Engineer: The target is a TfoX/Sxy family protein from Mycobacteriales: MGYTAEQLRVLVAACEQFRDSQAPPGYRDGLALCLIDSLQSTGVTYSSVENVVARYRSYRREQCGDPNRDGVPELLATFDELDGPHGWAQKIGNNNRTSTRSGVLKSQAIQDAARVLHEAGIETAADLREAAQDEAHLAD

The starting nanobody, numbered sequentially along its chain, is: EVQLVESGGGLVQTGDSLRLSCAASGSSFDDYRYAWFRQAPGKQRELVARVYRNGIALYADFAKVRFTISRDTAKQTVYLQMSSLRPEDTAVYYCAVSRNGVKYWGQGTQVTVSS

Backbone model:
């Protein structure tokens, strides 16, 4: 509801950046990891982001899932299981916000981005790759 | 399997409007992302517009002002409304749908814009 076409394009591009040869393990097929990393990365140390990703992986493995292949449905399910963005922040995320005073919890931003992708029909890394490839030529 | 049938192409004059239609068959119409592409003779196929499942639309620069992509779930149809047509818009226009990283193509409809 709140995303513009440009905001969606920027989100898709941010997630697609993990496809190069320097991408962390599991990011090629794990759209959930890409979303978490992208939204957690602003204004923080890299170790802080790594810790959130590690806790997400641990949580999903405890549920007998494969976090390296999680897409949008699996990520959104973790928010439901953990009673929304606040519970998610406590179990997996942290208390960082998108801006100091008027921002939201980064966990809320992750949930919002996942919902937009779901509504757009981008559920998996393969979906995101297909969309990003078509859109790569729009500025040219 | 999805089948796409484009229609609405034809010969028009510079400045005219034209609406292309793409009828999609299949029980999964709402799950697809839709796009229009075009290919002029001797050129690469290029994206004209894309509409996501939630209605967000993206356009190539040449299309941003003059073209509108839309979808009608009840009719299982995707449209490309083209206005202020120019000879440079002459091409075969293709409908495409995407799901699960796979793209399916229609057979195309010819649009010819004369001066």
């Amino acid at each position: 509801m709140g995303y513009t076409a440009e905001q969606l394009r920027v989100l898709v591009a941010a997630c697609e950046q993990f496809r190069d040869s320097q991408a962390p393990p599991g990011y090629r097929d794990g759209l959930a990891l890409c979303l978490i990393d992208s939204l957690q990365s602003t204004g923080v140390t890299y170790s802080s982001v790594e810790n959130v990703v590690a806790r997400y992986r641990s949580y999903r493995r405890e549920q007998c899932g494969d976090p390296n292949r999680d897409g949008v449905p699996e990520l959104l399910a973790t928010f439901d299981e953990l009673d929304g963005p606040h519970g998610w922040a406590q179990k997996i995320g942290n208390n960082n916000r998108t801006s100091t005073r008027s921002g939201v919890l980064k966990s809320q931003a992750i949930q919002d981005a996942a919902r937009v992708l779901h509504e757009a029909g981008i559920e998996t890394a393969a979906d995101l790759r297909e969309a990003a490839q078509d859109e790569a030529h729009l500025a040219d | 399997e999805v089948q796409l049938v484009e229609s609405g192409g034809g010969l028009v004059q510079t400045g005219d409007s034209l609406r292309l239609s793409c009828a999609a068959s299949g029980s999964s119409f709402d799950d697809y992302r839709y796009a229009w592409f075009r290919q002029a003779p001797g050129k690469q196929r290029e994206l004209v517009a894309r509409v996501y499942r939630n209605g967000i639309a993206l356009y190539a620069d040449f299309a941003k002002v003059r073209f509108t992509i839309s979808r009608d779930t009840a009719k299982q149809t995707v449209y490309l409304q083209m206005s202020s047509l120019r000879p440079e818009d002459t091409a075969v226009y293709y409908c495409a749908v995407s799901r699960n990283g796979v793209k399916y193509w229609g057979q195309g409809t010819q649009v010819t814009v004369s001066s």

Analyst: All structures and shifts in binding here come from a computational model that assesses predicted interfaces, and none is measured.

Engineer: The first round makes Ile56Val/Gly101Tyr, in the binder's CDR2 and CDR3 loops. What happens?

Analyst: Predicted binding is far weaker, so the starting design remains the reference, the one to beat. Binder Ile56 rests against target Ala5 and Leu8, while the Gly101 backbone hydrogen-bonds to target Asp127. The variant has no reliable pose. Valine may leave a hydrophobic gap, or tyrosine may crowd the loop, but their effects cannot be separated.

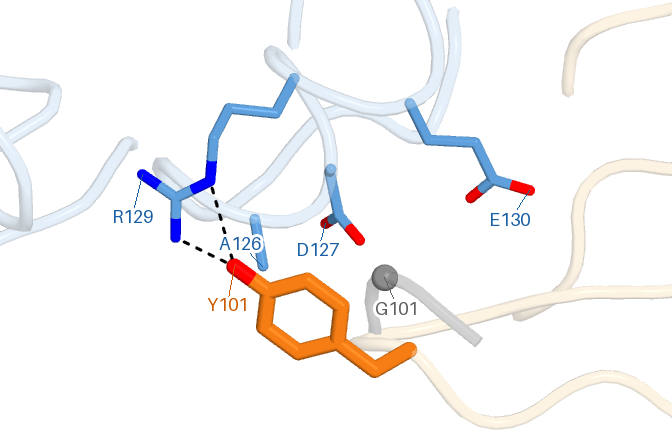
Gly101Tyr is shown near target Asp127 and Glu130, with the old residue gray, the new one orange and the target's residues blue. Here and below, any dashes link polar atoms that lie close in one sampled model; the text counts only contacts that most of the models share.

Engineer: What about Arg99Tyr, in CDR3?

Analyst: It is predicted to bind more tightly and becomes the reference. Both arginine and tyrosine only graze target Asp127, so direct contact does not explain the gain. Elsewhere, binder Arg50 now packs against target Ala131, which may reflect a small adjustment in fit.

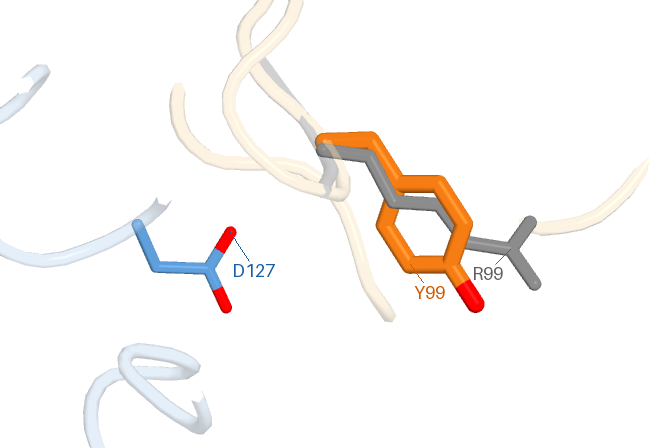
Arg99Tyr is shown beside target Asp127.

Engineer: How does Asn54Phe, in CDR2, fare?

Analyst: The calculation strongly disfavors it. Binder Asn54 lies against target Glu119 and Ala120, with a backbone-to-backbone hydrogen bond to Glu119. The variant cannot be placed with confidence. Phenylalanine could make that same bond in principle, so I infer that its bulky ring disturbs the loop's shape or close approach.

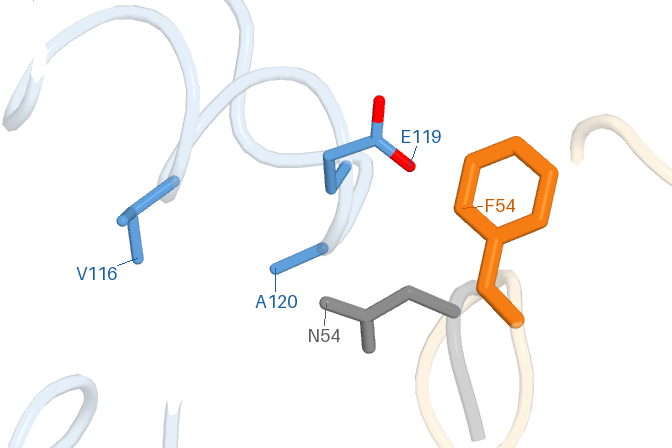
Asn54Phe appears with target Val116, Glu119 and Ala120.

Engineer: What comes of Arg33Pro/Tyr59His, in CDR1 and CDR2?

Analyst: The pair is predicted to boost binding, and both changes join the reference. Binder Arg33 forms salt bridges with target Asp127 and Glu130 and a hydrogen bond to the Gly121 backbone, whereas proline only brushes target Ala120 and Gly121. Binder position 59 hardly reaches target Leu138 before or after. These contacts do not account for the improvement. Proline might steady the loop, but neither change can be credited alone.

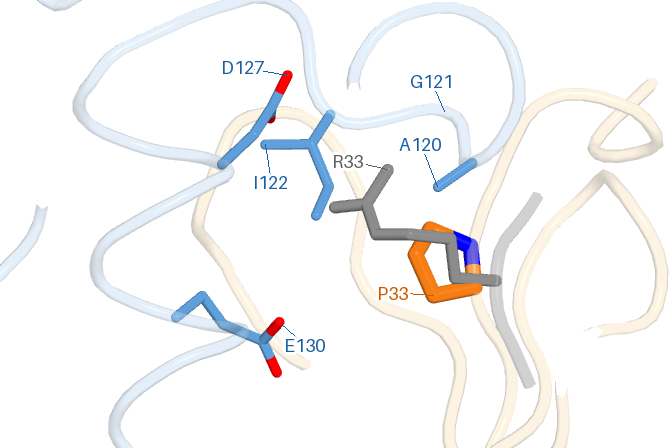
Arg33Pro is drawn with target Ala120, Gly121, Asp127 and Glu130.

Engineer: And Pro33Ile, at that same CDR1 position?

Analyst: It underperforms badly in silico, so proline stays. Binder Pro33 has only glancing contact with target Ala120 and Gly121, and isoleucine gives no dependable pose. Size alone is an unlikely cause, since the longer arginine is accommodated here. Isoleucine's branching close to the backbone may be what fits poorly.

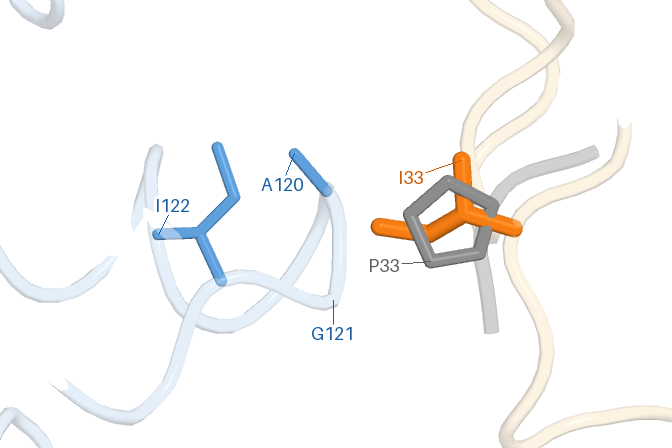
Pro33Ile is shown near target Ala120, Gly121 and Ile122.

Engineer: What does Arg50Asn do in CDR2?

Analyst: It is predicted to diminish binding sharply. Binder Arg50 forms salt bridges with target Glu130 and Asp134 and packs against Ala131 and Asp134. The variant's contacts are uncertain, but asparagine is short and neutral, so it probably lacks both the reach and the charge for this acidic helical surface.

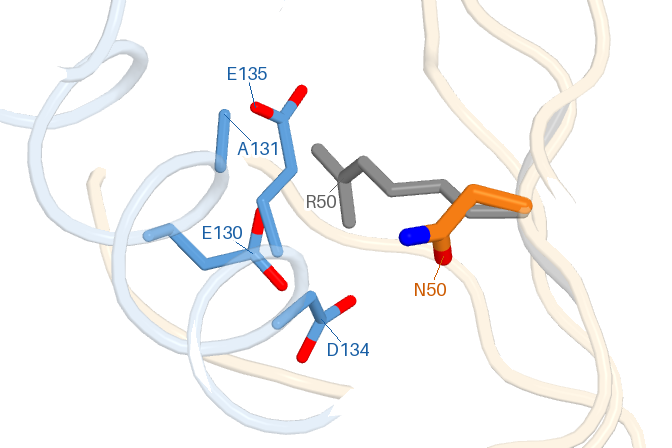
Arg50Asn is overlaid on the reference pose beside target Glu130, Ala131 and Asp134.

Engineer: How about Tyr52Leu, also in CDR2?

Analyst: Predicted binding is much weaker. Binder Tyr52 nestles among target Leu8, Ala120, Ile122 and Ala131 and hydrogen-bonds to Glu135. No trustworthy arrangement emerges with leucine. It keeps the hydrophobic character but has neither the broad ring nor the hydroxyl, suggesting that this site needs more than a greasy side chain.

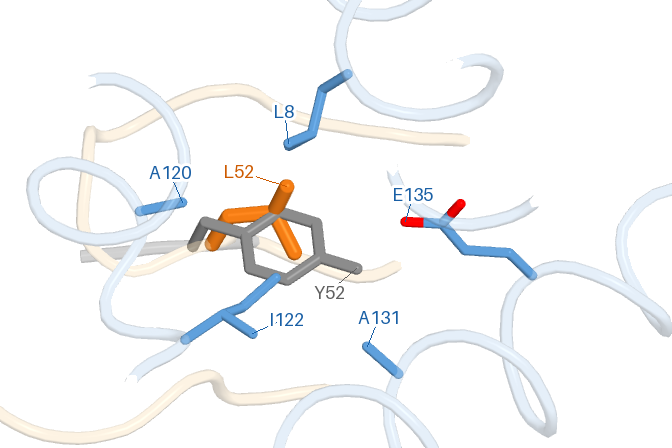
Tyr52Leu is laid onto the reference pose among target Leu8, Ala120, Ile122, Ala131 and Glu135.

Engineer: This round pairs Ala35Arg/Leu58Tyr, in CDR1 and CDR2. What is the result?

Analyst: The pair is heavily disfavored by the calculation. Binder Ala35 has no lasting contact with the target, while Leu58 sits against target Ala5, Arg9, Glu135 and Leu138. How the variant would dock is unclear. Arginine might disrupt the nanobody's own packing, or tyrosine might overfill leucine's space.

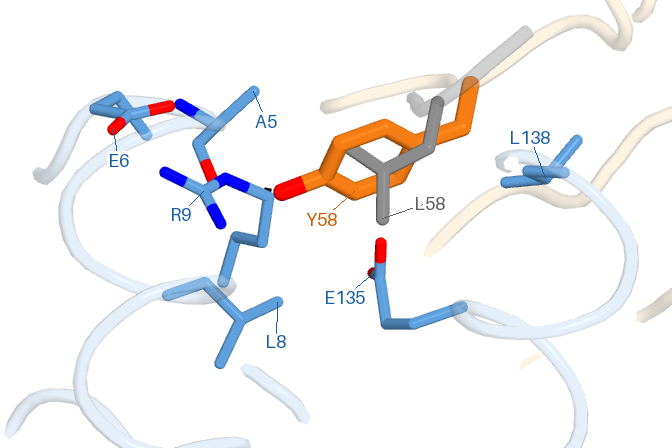
Leu58Tyr appears with target Ala5, Arg9, Glu135 and Leu138.

Engineer: What about Arg50Tyr/Ser98Ala, in CDR2 and CDR3?

Analyst: That design is predicted to bind far more weakly. In the reference, binder Arg50 pairs with target Glu130 and Asp134, and binder Ser98 hydrogen-bonds to the same Glu130. The new pose is unresolved, but removing a positive charge and the serine hydroxyl plausibly leaves the acidic patch short of partners. Serine's own share is unknown.

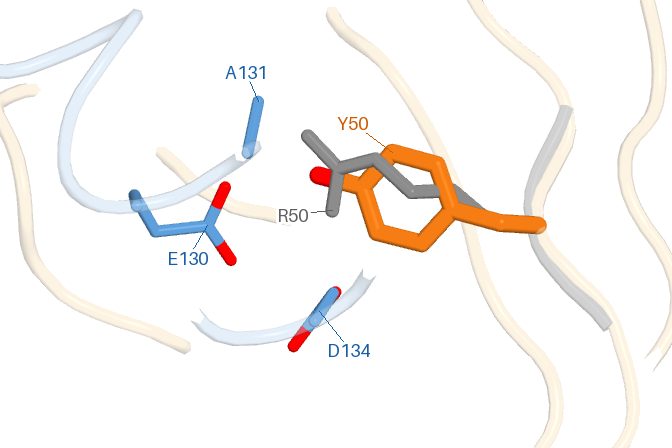
Arg50Tyr is superimposed on the reference pose near target Glu130, Ala131 and Asp134.

Engineer: And Ala57Thr/His59Tyr, both in CDR2?

Analyst: It underperforms in silico, though less severely. Binder position 57 only skims target Ala5, and position 59 only skims target Leu138, with old and new residues alike, so the contacts offer no explanation. Restoring tyrosine undoes part of an earlier favored pair, which is consistent with histidine helping, but threonine could equally cause the loss.

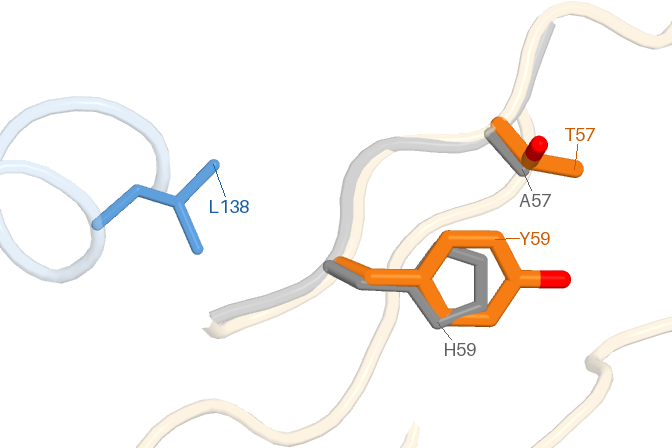
Ala57Thr/His59Tyr is shown with target Leu138.

Engineer: How does Asp31Pro/Tyr52Ile, in CDR1 and CDR2, compare with the reference?

Analyst: Its predicted binding is far weaker. Binder Asp31 makes only marginal contact with target Gly121, while Tyr52 covers the hydrophobic patch around target Leu8 and Ile122 and bonds to Glu135. The model finds no convincing placement for the variant. Losing tyrosine is a likely cause, given the leucine result, although proline may contribute.

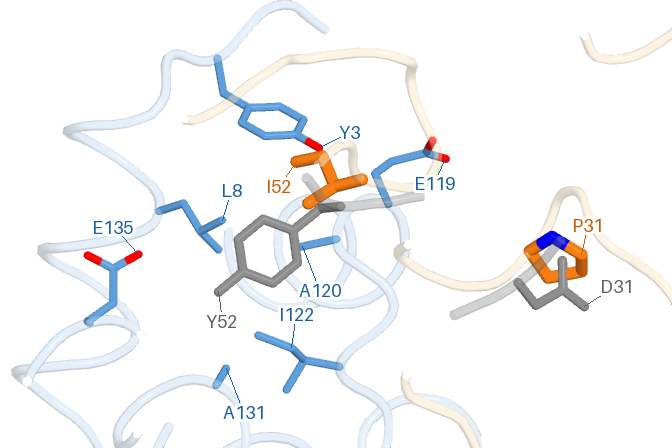
Asp31Pro/Tyr52Ile is drawn with target Leu8, Ala120, Ile122, Ala131 and Glu135.

Engineer: What happens with Arg53Asp, in CDR2?

Analyst: It is predicted to diminish binding greatly. Binder Arg53 forms a salt bridge with target Glu123, hydrogen-bonds to the His118 backbone and leans on Gly121, while its own backbone bonds to that of target Ala120. There is no reliable pose with aspartate. One inference is that a negative charge is unwelcome near target Glu119 and Glu123.

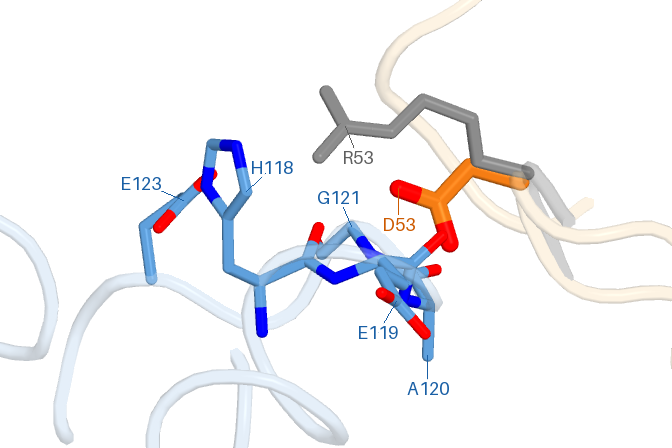
Arg53Asp is overlaid on the reference pose by target His118, Glu119, Ala120 and Glu123.

Engineer: What does the CDR2 pair Arg50Gln/Tyr52His give?

Analyst: Much weaker predicted binding. It replaces the binder's Arg50, partner to target Glu130 and Asp134, and the ring spanning target Leu8, Ala120, Ile122 and Ala131. The new contacts cannot be assigned. Glutamine has no charge, and histidine is smaller and more polar than tyrosine, so either or both could be responsible.

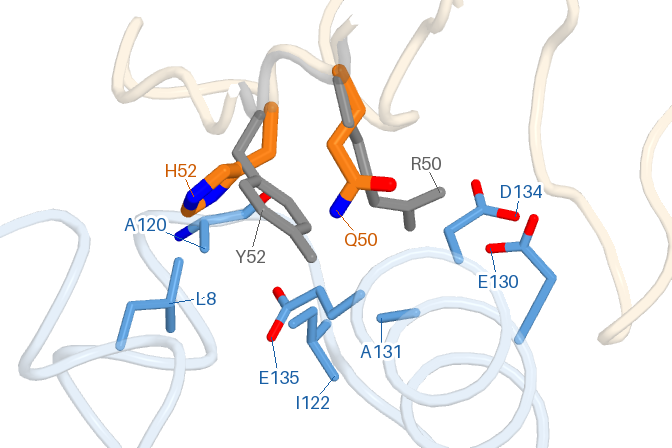
Arg50Gln/Tyr52His is laid onto the reference pose with target Leu8, Ile122, Glu130, Asp134 and Glu135.

Engineer: And Tyr52Arg by itself?

Analyst: The calculation disfavors it by a wide margin. Binder Tyr52 hydrogen-bonds to target Glu135, which arginine could conceivably do too, yet the variant has no well-defined pose. The ring's other partners are nonpolar, so a flexible, charged side chain is probably a poor match for them.

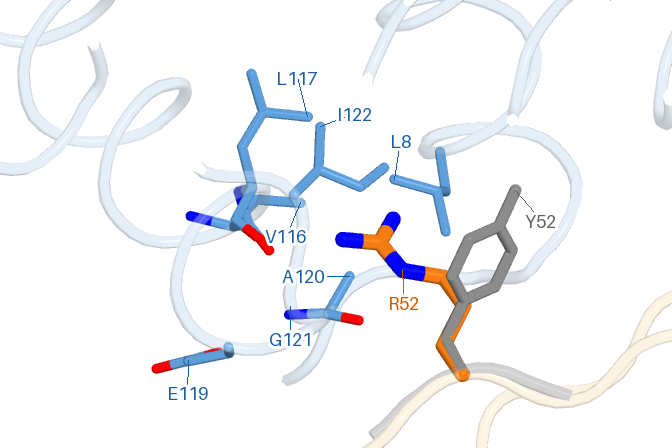
Tyr52Arg is superimposed on the reference pose near target Leu8, Ala120 and Ile122.

Engineer: Over in CDR3, how does Lys103Ser fare?

Analyst: It is predicted to bind much more weakly. Binder Lys103 lies along target Glu130 and forms salt bridges with it and Asp134. With serine, the docking is uncertain. Binder Arg50 is still present, which suggests that this acidic patch needs both long, positive side chains.

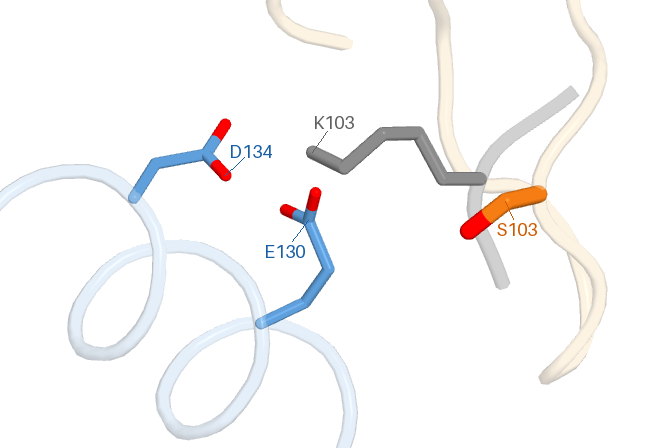
Lys103Ser is overlaid on the reference pose beside target Glu130 and Asp134.

Engineer: What about Arg53Gly, in CDR2?

Analyst: Predicted binding is stronger, and this becomes the reference. Glycine gives up arginine's contacts with target His118, Gly121 and Glu123 but keeps the backbone hydrogen bond to Ala120. Binder Pro33 also now settles against target Gly121. The salt bridge therefore appears dispensable, and glycine may let the loops sit more snugly. Aspartate's problem is then more likely what it adds than what it removes.

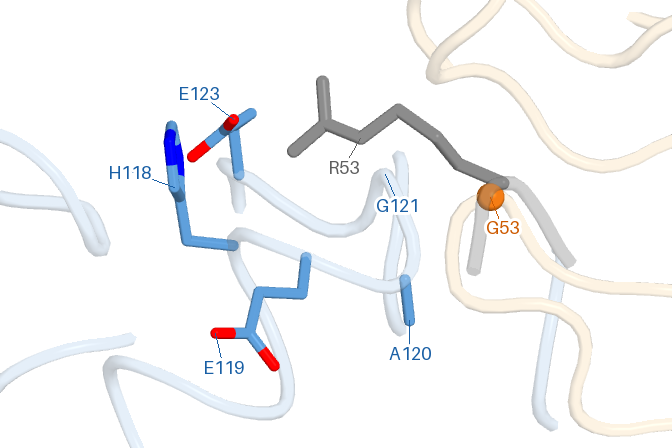
Arg53Gly is shown with target His118, Ala120, Gly121 and Glu123.

Engineer: How does Leu58Glu, further along CDR2, do?

Analyst: It greatly underperforms the new reference in silico. Binder Leu58 fits against target Ala5, Glu135 and Leu138, and the variant cannot be positioned reliably. Glutamate would bring a charge into a largely nonpolar contact and close to target Glu135, so poorer packing and repulsion are both plausible.

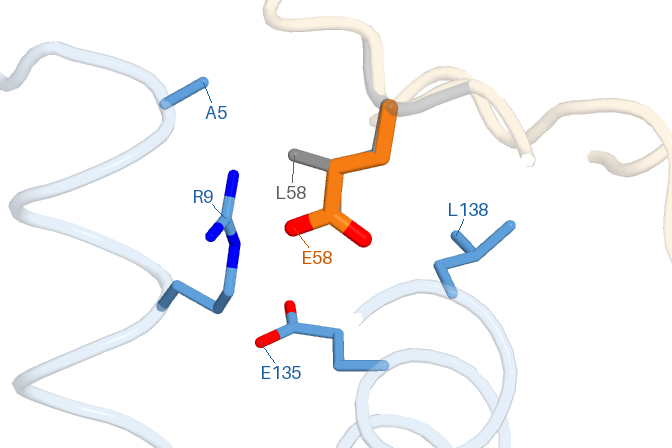
Leu58Glu is laid onto the reference pose among target Ala5, Arg9, Glu135 and Leu138.

Engineer: And Leu58Asp?

Analyst: That too is predicted to diminish binding steeply. Leucine's packing against target Ala5, Glu135 and Leu138 again gives way to an uncertain pose. Aspartate has glutamate's charge with less reach, and the nearby target Arg9 apparently compensates for neither acid. The reference keeps leucine.

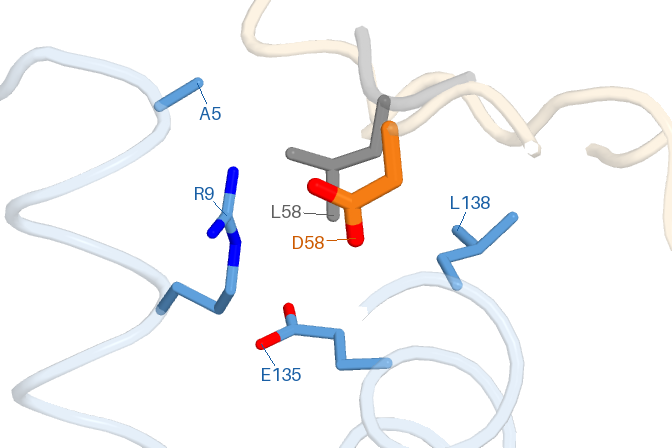
Leu58Asp is overlaid on the reference pose near target Ala5, Arg9, Glu135 and Leu138.

Engineer: Which design comes out best overall?

Analyst: The one carrying Arg33Pro/Arg53Gly/Tyr59His/Arg99Tyr. Its predicted binding is far stronger than the starting design's, and its interface is modelled with confidence. Its sequence is: EVQLVESGGGLVQTGDSLRLSCAASGSSFDDYPYAWFRQAPGKQRELVARVYGNGIALHADFAKVRFTISRDTAKQTVYLQMSSLRPEDTAVYYCAVSYNGVKYWGQGTQVTVSS

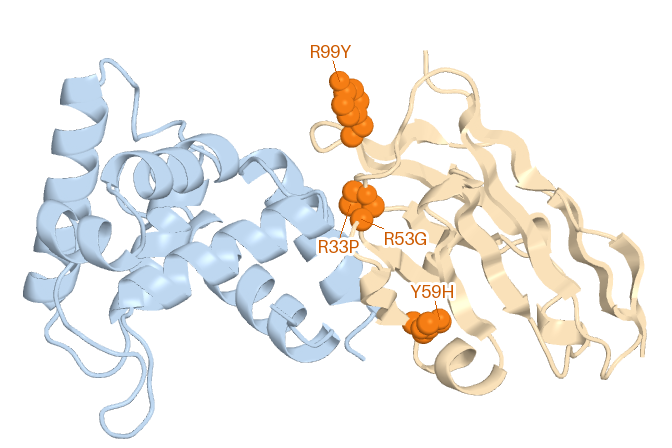
The whole final complex is shown with the target pale blue, the binder pale orange and the side chains that differ from the start as orange spheres.

Engineer: So what does this target want from a binder?

Analyst: The predictions favor long, positive side chains at binder positions 50 and 103, facing target Glu130 and Asp134, with binder Ser98 adding a hydrogen bond. They favor tyrosine at binder position 52, where it covers target Leu8, Ala120, Ile122 and Ala131 and reaches Glu135. Binder Leu47, Ile56 and Leu58 extend the hydrophobic contact across target Ala5, Leu8 and Leu138, though of these only Leu58 is changed on its own.

Along target Glu119 to Gly121, the predictions favor a close fit by compact binder residues: Pro33 for packing, and Gly53 and Asn54 for backbone hydrogen bonds. Binder Gly101 likewise offers its backbone to target Asp127. The binder's His59 and Tyr99 belong to the best design but make little direct contact.

In the binder, the calculation argues against short, neutral residues at 50 or 103, leucine or arginine at 52, aspartate at 53, either acid at 58, phenylalanine at 54 and isoleucine at 33. Salt bridges are best judged individually: the favored design gives up those of Arg33 and Arg53 and keeps those of Arg50 and Lys103.